Side-chain swaps in a minibinder against a Bacillota semialdehyde dehydrogenase NAD-binding domain-containing protein

The target is a semialdehyde dehydrogenase NAD-binding domain-containing protein from Bacillota, possibly just one domain of it: MSKTLNIAVVGATGRVGSTFIEVLQERKFPINNIYFFASAKSAGKKIEFAGKEYEVEELTENSFDRDLDLALFFSRRFHK

The starting minibinder is: SLIREIARLTLELAPLVKRRLEQGERVRVELSDGAPPYNTRGVRGVIAIDEDESPETIIALLRARIAELEQ

Every structure and outcome here reflects a computed prediction of the interface, and none comes from a bench measurement.

Step 1 makes I3V and R4K in the binder's first helix, and predicted affinity is about the same. Val3 reaches the target's Arg15, Val16 and Thr19, just as isoleucine does. Lys4 gives up arginine's salt bridges to the target's Glu22 and Glu26 and rests against its Val23, so those charge pairs seem dispensable. The starting design remains the parent sequence.

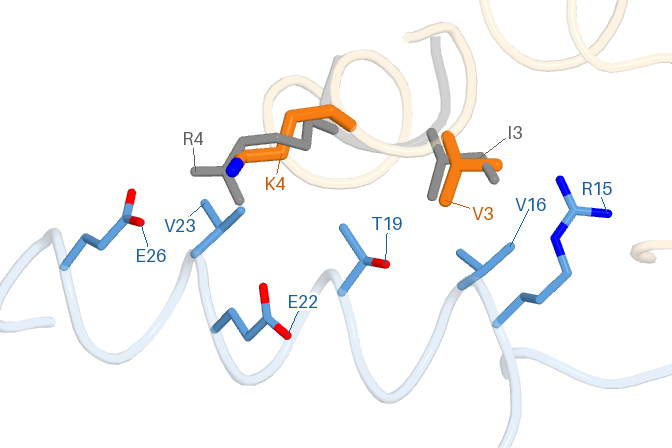
I3V and R4K near the target's Arg15, Val16, Thr19, Glu22, Val23 and Glu26, with old side chains gray, new ones orange and target residues blue. Here and below, any dashes link polar atoms that lie close in one sampled model; the description keeps to bonds found in a majority of the models.

Step 2 pairs E22V with Y38D and leaves predicted affinity essentially unchanged. The binder's helix residue 22 moves from grazing the target's Ser2 and Lys3 to touching its Met1. In a binder loop, Tyr38 lies against the target's Leu59, Thr60 and Glu61, whereas Asp38 finds no lasting partner. The binder's Asn39 picks up Thr60 and Glu61, which may compensate. Neither swap is kept.

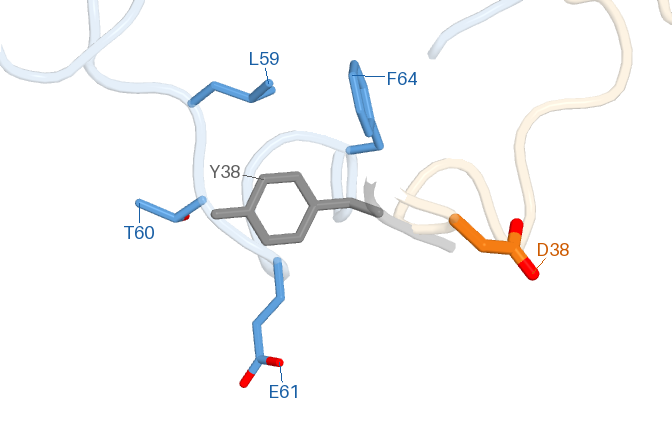
Y38D beside the target's Leu59, Thr60, Glu61 and Phe64.

With D33L and Y38R in step 3, predicted affinity again holds level. The binder's loop residue 33, previously free of the target, makes a backbone hydrogen bond to the target's Arg77. Arg38 loses the tyrosine's contacts, so neither charge engages this patch. The parent sequence stays.

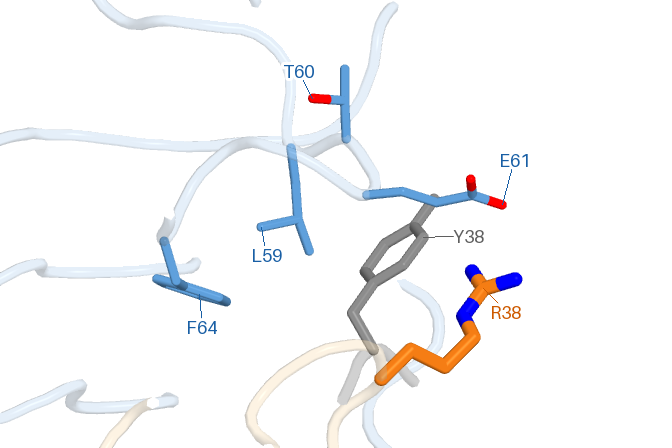
Y38R with the target's Leu59, Thr60, Glu61 and Phe64.

Step 4 tries Y38N alone, with no real change in predicted affinity. Asparagine also lets go of the target's Leu59, Thr60 and Glu61. With no second swap to mask a loss, this suggests that the ring contributes little despite the surface it covers. Asn38 is not adopted.

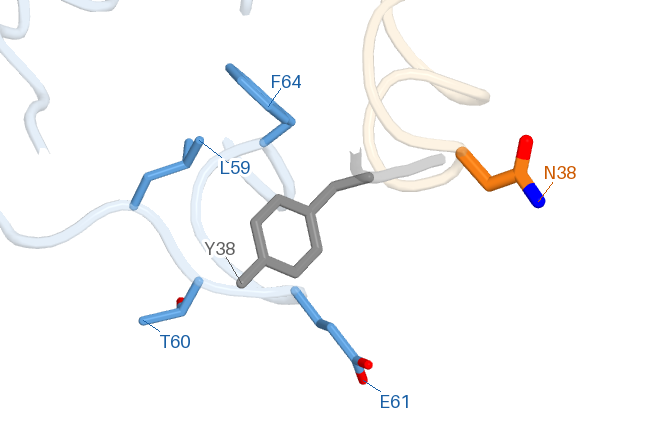
Y38N next to the target's Leu59, Thr60, Glu61 and Phe64.

For E51Q in step 5, predicted affinity is comparable. Just past the binder's second strand, Gln51 keeps glutamate's contacts with the target's Val16, Phe74, Ser75 and Arg76, and adds hydrogen bonds to the backbone of Val16 and Phe74. Shape probably matters more than charge here. Glu51 stays.

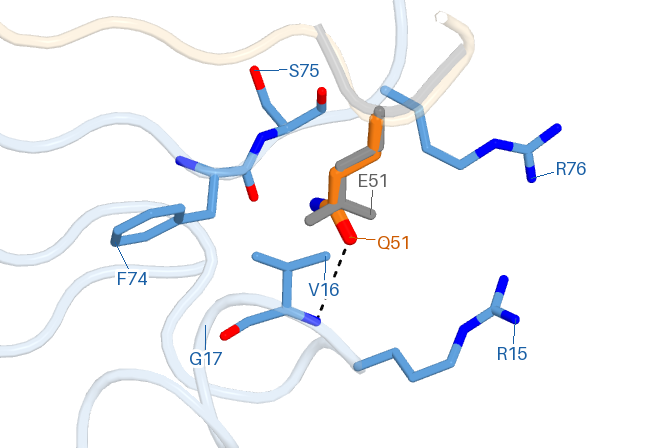
E51Q among the target's Arg15, Val16, Gly17, Phe74, Ser75 and Arg76.

Step 6 combines R8L and I49V, and predicted affinity is higher. In the binder's first helix, Arg8 sits close to the like-charged Arg27 of the target, while Leu8 makes a nonpolar contact with the target's Val23. In the second strand, Val49 preserves the backbone hydrogen bonds to the target's Phe73 and Ser75 and the contact with Phe74. Trading repulsion for hydrophobic packing is a plausible explanation, but neither swap is tested alone, and the binder's Pro36 and Ala48 also gain the target's Phe78. Both swaps enter the parent sequence.

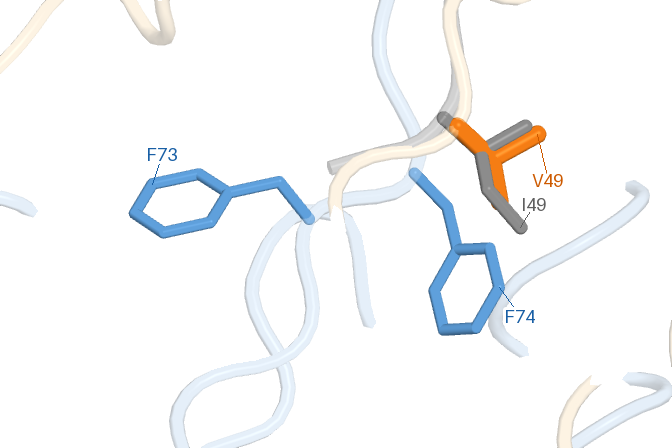
I49V against the target's Phe73 and Phe74.

Step 7 introduces E22R and G45H, and predicted affinity is much lower. The binder's Arg22 loses glutamate's faint contact with the target's Ser2 and Lys3. In the binder's second strand, His45 retains glycine's backbone hydrogen bonds to the target's Asp69 and Ala71 and adds a contact with Leu70. The contacts do not explain such a drop, though a bulky ring might strain the strand pairing, or arginine might be unwelcome near the target's Lys3. Both are discarded.

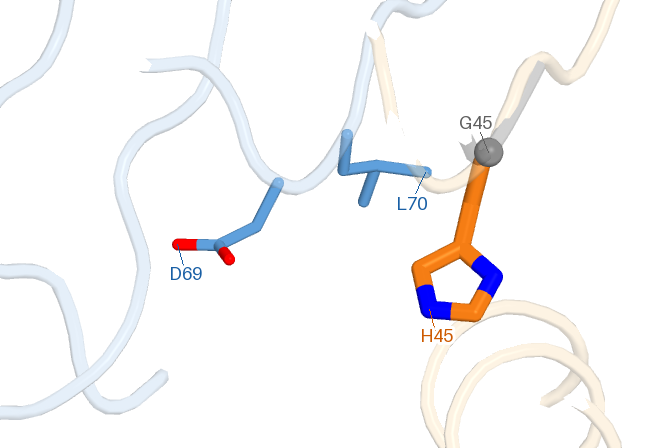
G45H by the target's Asp69 and Leu70.

L11E and L21Q, both in the first helix, make up step 8 and give far lower predicted affinity. The binder's Leu11 nestles among the target's Phe20, Val23, Arg27 and Phe29. Glu11 gains Leu24 and a salt bridge to Arg27 but loses Phe20. The binder's residue 21 only brushes the target's Asp69 either way. Burying a charge in an oily patch is the likely cost, although Gln21 could share the blame. The parent sequence is retained.

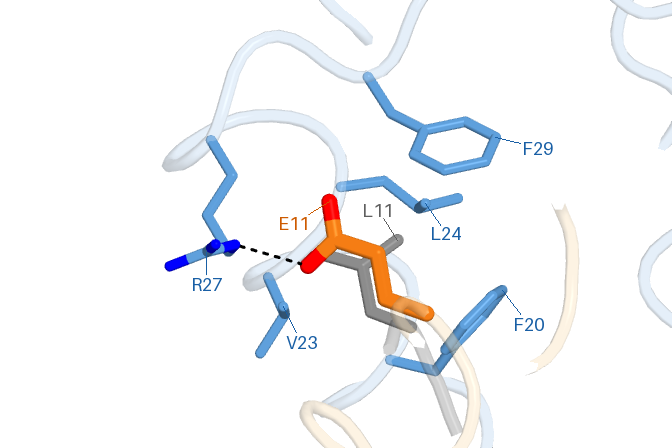
L11E amid the target's Phe20, Val23, Leu24, Arg27 and Phe29.

In step 9, E53D leaves predicted affinity where it is. The binder's loop residue Glu53 has no stable partner, while Asp53 forms a salt bridge with the target's Arg77. Meanwhile the binder's Pro36, Ala48 and Asp50 lose the target's Phe78, perhaps cancelling any benefit. The swap is dropped.

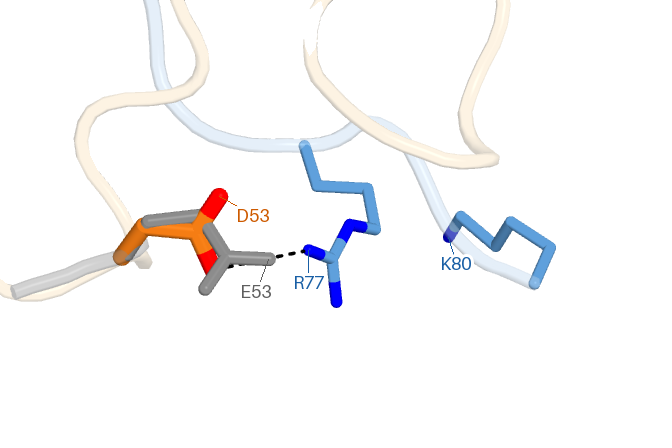
E53D near the target's Arg77 and Lys80.

Step 10 is S32P, and predicted affinity hardly moves. The binder's loop residue Ser32 only skims the target's Phe78, and proline has no regular contact. The binder's Pro37 takes over from Pro36 against the target's Phe73, while Pro36 and Ala48 release Phe78. This loop seems to tolerate rearrangement, and Ser32 stays.

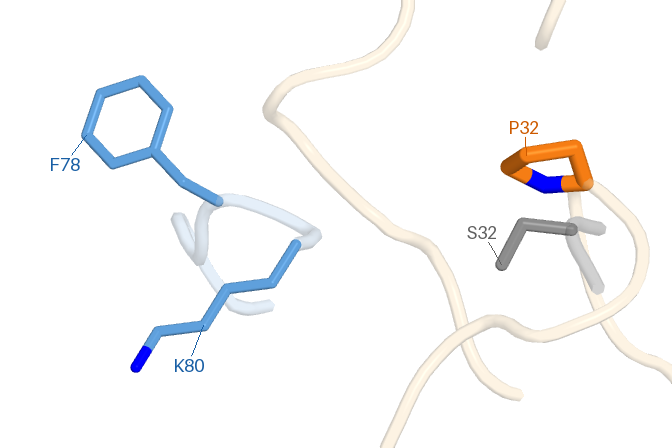
S32P with the target's Phe78 and Lys80.

Step 11 puts A35I in the same loop, for similar predicted affinity. The binder's Ala35 shares a backbone hydrogen bond with the target's His79, whereas Ile35 leans on the target's Phe73 and Arg77. Packing around the target's Phe78 is lost again, so this looks like an even trade. It is not carried forward.

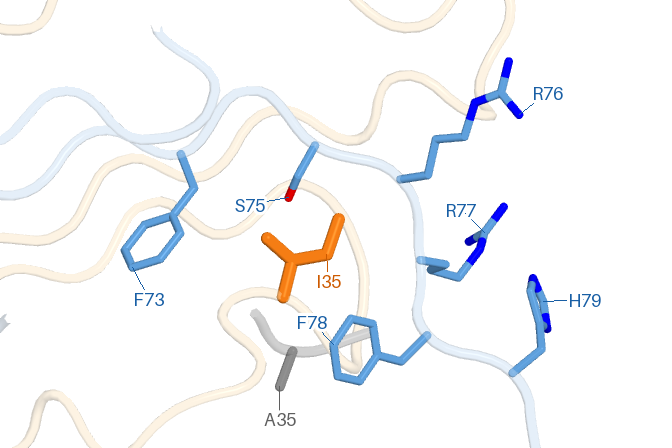
A35I beside the target's Phe73, Ser75, Arg76, Arg77, Phe78 and His79.

Step 12 brings D50N and D52E, and predicted affinity comes out higher. On the binder's second strand, Asn50 touches the target's Phe78 as aspartate does. In the following loop, Glu52 stays against the target's Arg76 but lacks aspartate's salt bridge to it and hydrogen bond to the target's Arg77 backbone. The binder's Glu51 gains a backbone hydrogen bond to Arg76. That bond, or a neutral amide beside the aromatic ring, may help, but the credit cannot be divided. Both swaps join the parent sequence.

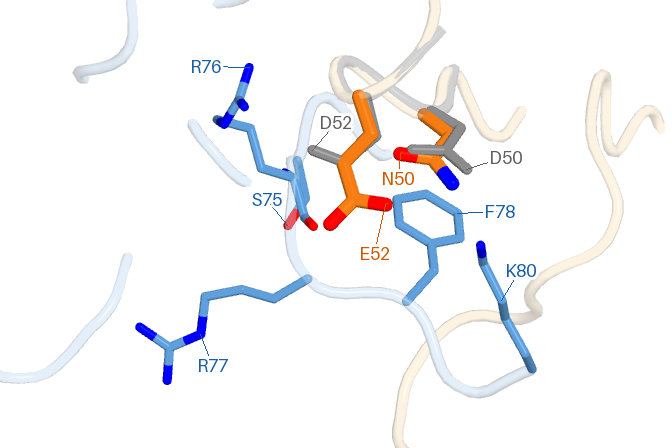
D50N and D52E along the target's Ser75, Arg76, Arg77, Phe78 and Lys80.

Step 13 tests L11Q with V17M in the first helix, and predicted affinity is sharply lower. Like glutamate, the binder's Gln11 gains the target's Leu24 and loses its Phe20. The binder's Met17 firms up valine's marginal contact with the target's Leu70. Since glutamine is neutral, polarity at position 11 now looks a better shared explanation than charge alone, though both tests include a second swap. Neither swap is kept.

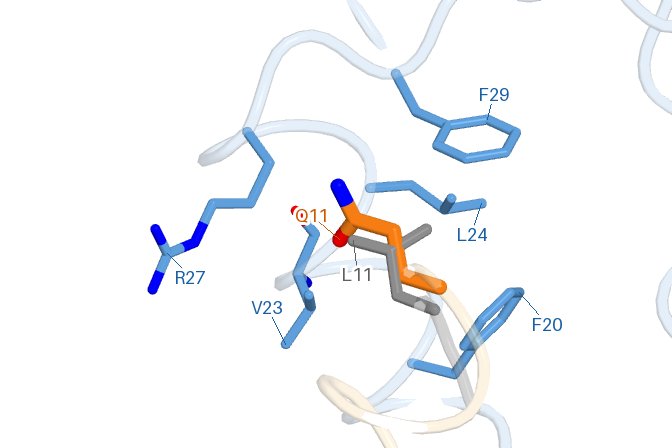
L11Q among the target's Phe20, Val23, Leu24, Arg27 and Phe29.

With A7Y and E52W in step 14, predicted affinity is far lower. The binder's Ala7 fits against the target's Thr19, Phe20 and Val23, but Tyr7 meets only the target's Val16, and the binder's Ile3 loses its contacts. The binder's residue 52 shifts from the target's Arg76 to Arg77. Tyrosine probably cannot fit where a methyl group sits and displaces the helix, though tryptophan may contribute. The parent sequence stands.

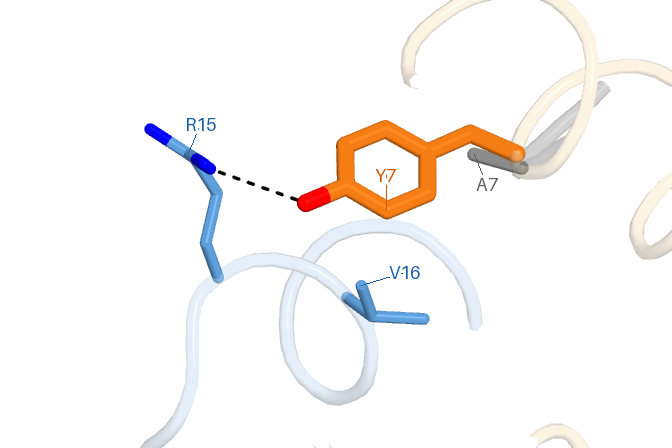
A7Y near the target's Arg15 and Val16, with the old binder laid onto the new pose.

Step 15, G42N, makes no appreciable difference to predicted affinity. Neither residue at this binder loop position holds a contact with the target, which fits the flat result. Gly42 stays.

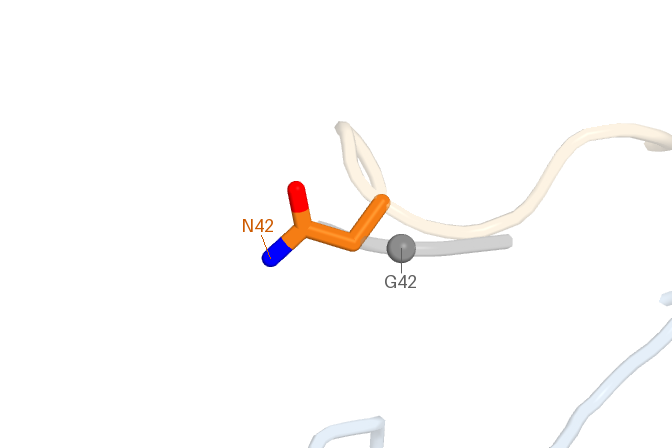
G42N, with no target residue close enough to draw.

Predicted affinity is likewise unchanged by N39D in step 16. Amide and acid alike only graze the target's Phe64 from the binder's loop, so the new charge seems to have little to act on. Asn39 is retained.

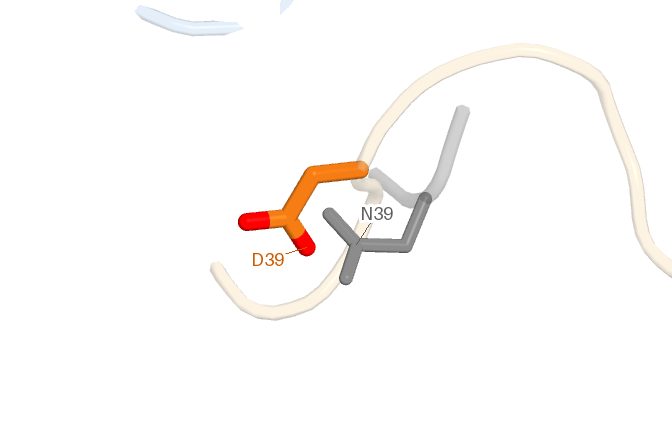
N39D, with no target residue near enough to show.

Step 17 swaps in R44M, and predicted affinity stays level. Just before the binder's second strand, Arg44 forms a salt bridge with the target's Asp69, which methionine scarcely reaches. The binder's Tyr38 gains the target's Phe64. This ion pair also seems optional, and the parent sequence is left alone.

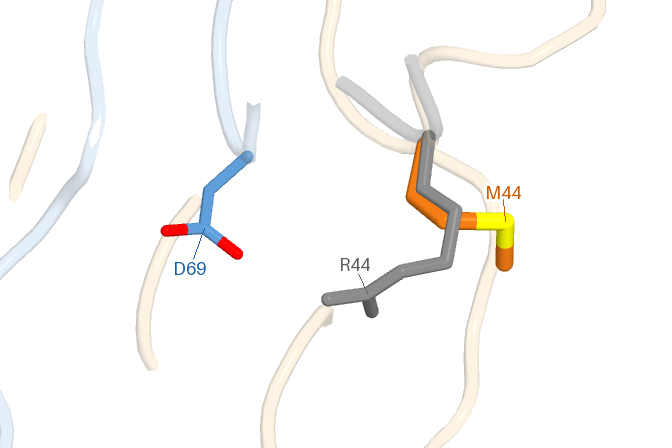
R44M next to the target's Asp69.

Step 18 makes P15S, and predicted affinity is higher. In the binder's first helix, Pro15 rests on the target's Phe29, which serine only brushes. However, the binder's Lys18 gains the target's Pro30, and its Tyr38 gains the target's Phe64. Proline cannot donate a backbone hydrogen bond, so replacing it may let the helix settle more favorably. Ser15 goes into the parent sequence.

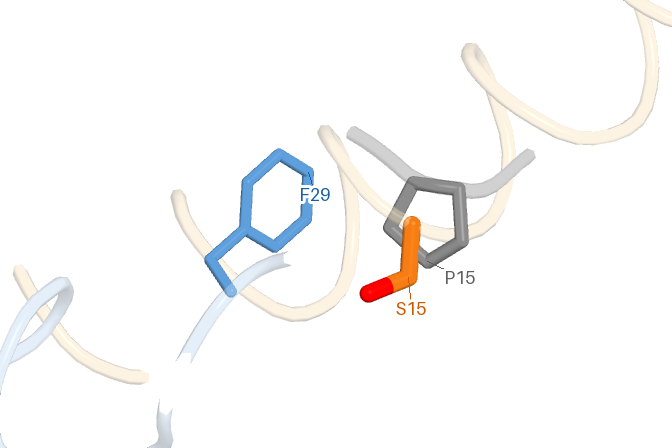
P15S beside the target's Phe29.

Step 19 combines the loop swaps A35N and V43F, and predicted affinity is lower. The binder's Asn35 keeps the backbone hydrogen bond to the target's His79 and also lies against that residue. The binder's Val43 tucks among the target's Phe64, Leu68 and Leu70, whereas Phe43 touches Ala71 instead, and the binder's Tyr38 and Thr40 lose Phe64. The ring may be too large for this hollow, though its effect is not isolated. Both are set aside.

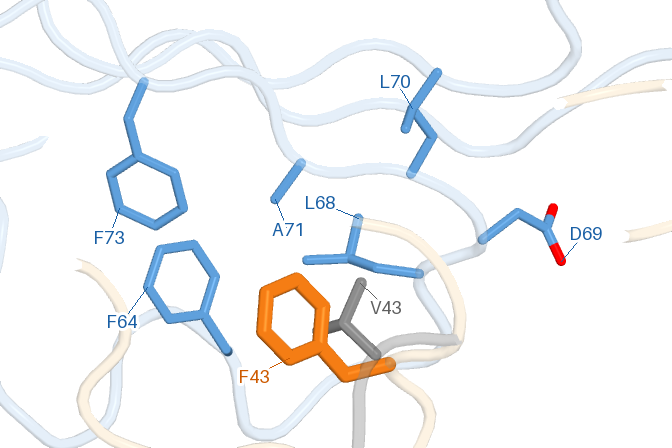
V43F with the target's Phe64, Leu68, Asp69, Leu70, Ala71 and Phe73.

The best design carries R8L, P15S, I49V, D50N and D52E, with a confidently modelled interface and much higher predicted affinity than the start: SLIREIALLTLELASLVKRRLEQGERVRVELSDGAPPYNTRGVRGVIAVNEEESPETIIALLRARIAELEQ

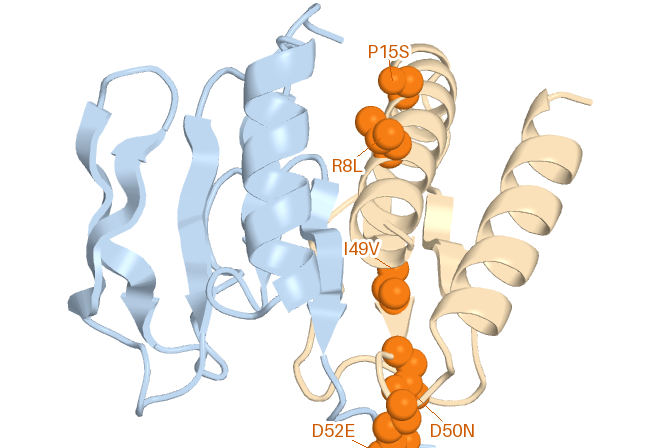
The whole final complex, with the target pale blue, the binder pale orange and side chains that differ from the start as orange spheres.

For this target, the predictions favor a binder helix with a nonpolar face against the target's Thr19, Phe20, Val23 and Phe29. That means a small residue at binder position 7, leucine at 11, isoleucine or valine at 3, and probably leucine at 8, avoiding a positive charge beside the target's Arg27. Serine is preferred over proline at binder position 15, the only gain traced to a single swap.

They also favor a strand whose residues 45, 47 and 49 pair with the target's backbone from Asp69 to Ser75, with glycine, isoleucine and valine respectively in the best design. A compact hydrophobe at binder position 43 suits the target's Phe64, Leu68 and Leu70, and the binder's Asn50 and Glu52 are favored together near the target's Phe78 and Arg76. Polar residues at binder position 11 and bulky rings at 7, 43 or 45 look best avoided, though each is seen only alongside another swap. The binder's Tyr38 and the salt bridges from its Arg4 and Arg44 appear replaceable, and no design that adds a salt bridge comes out ahead in predicted affinity.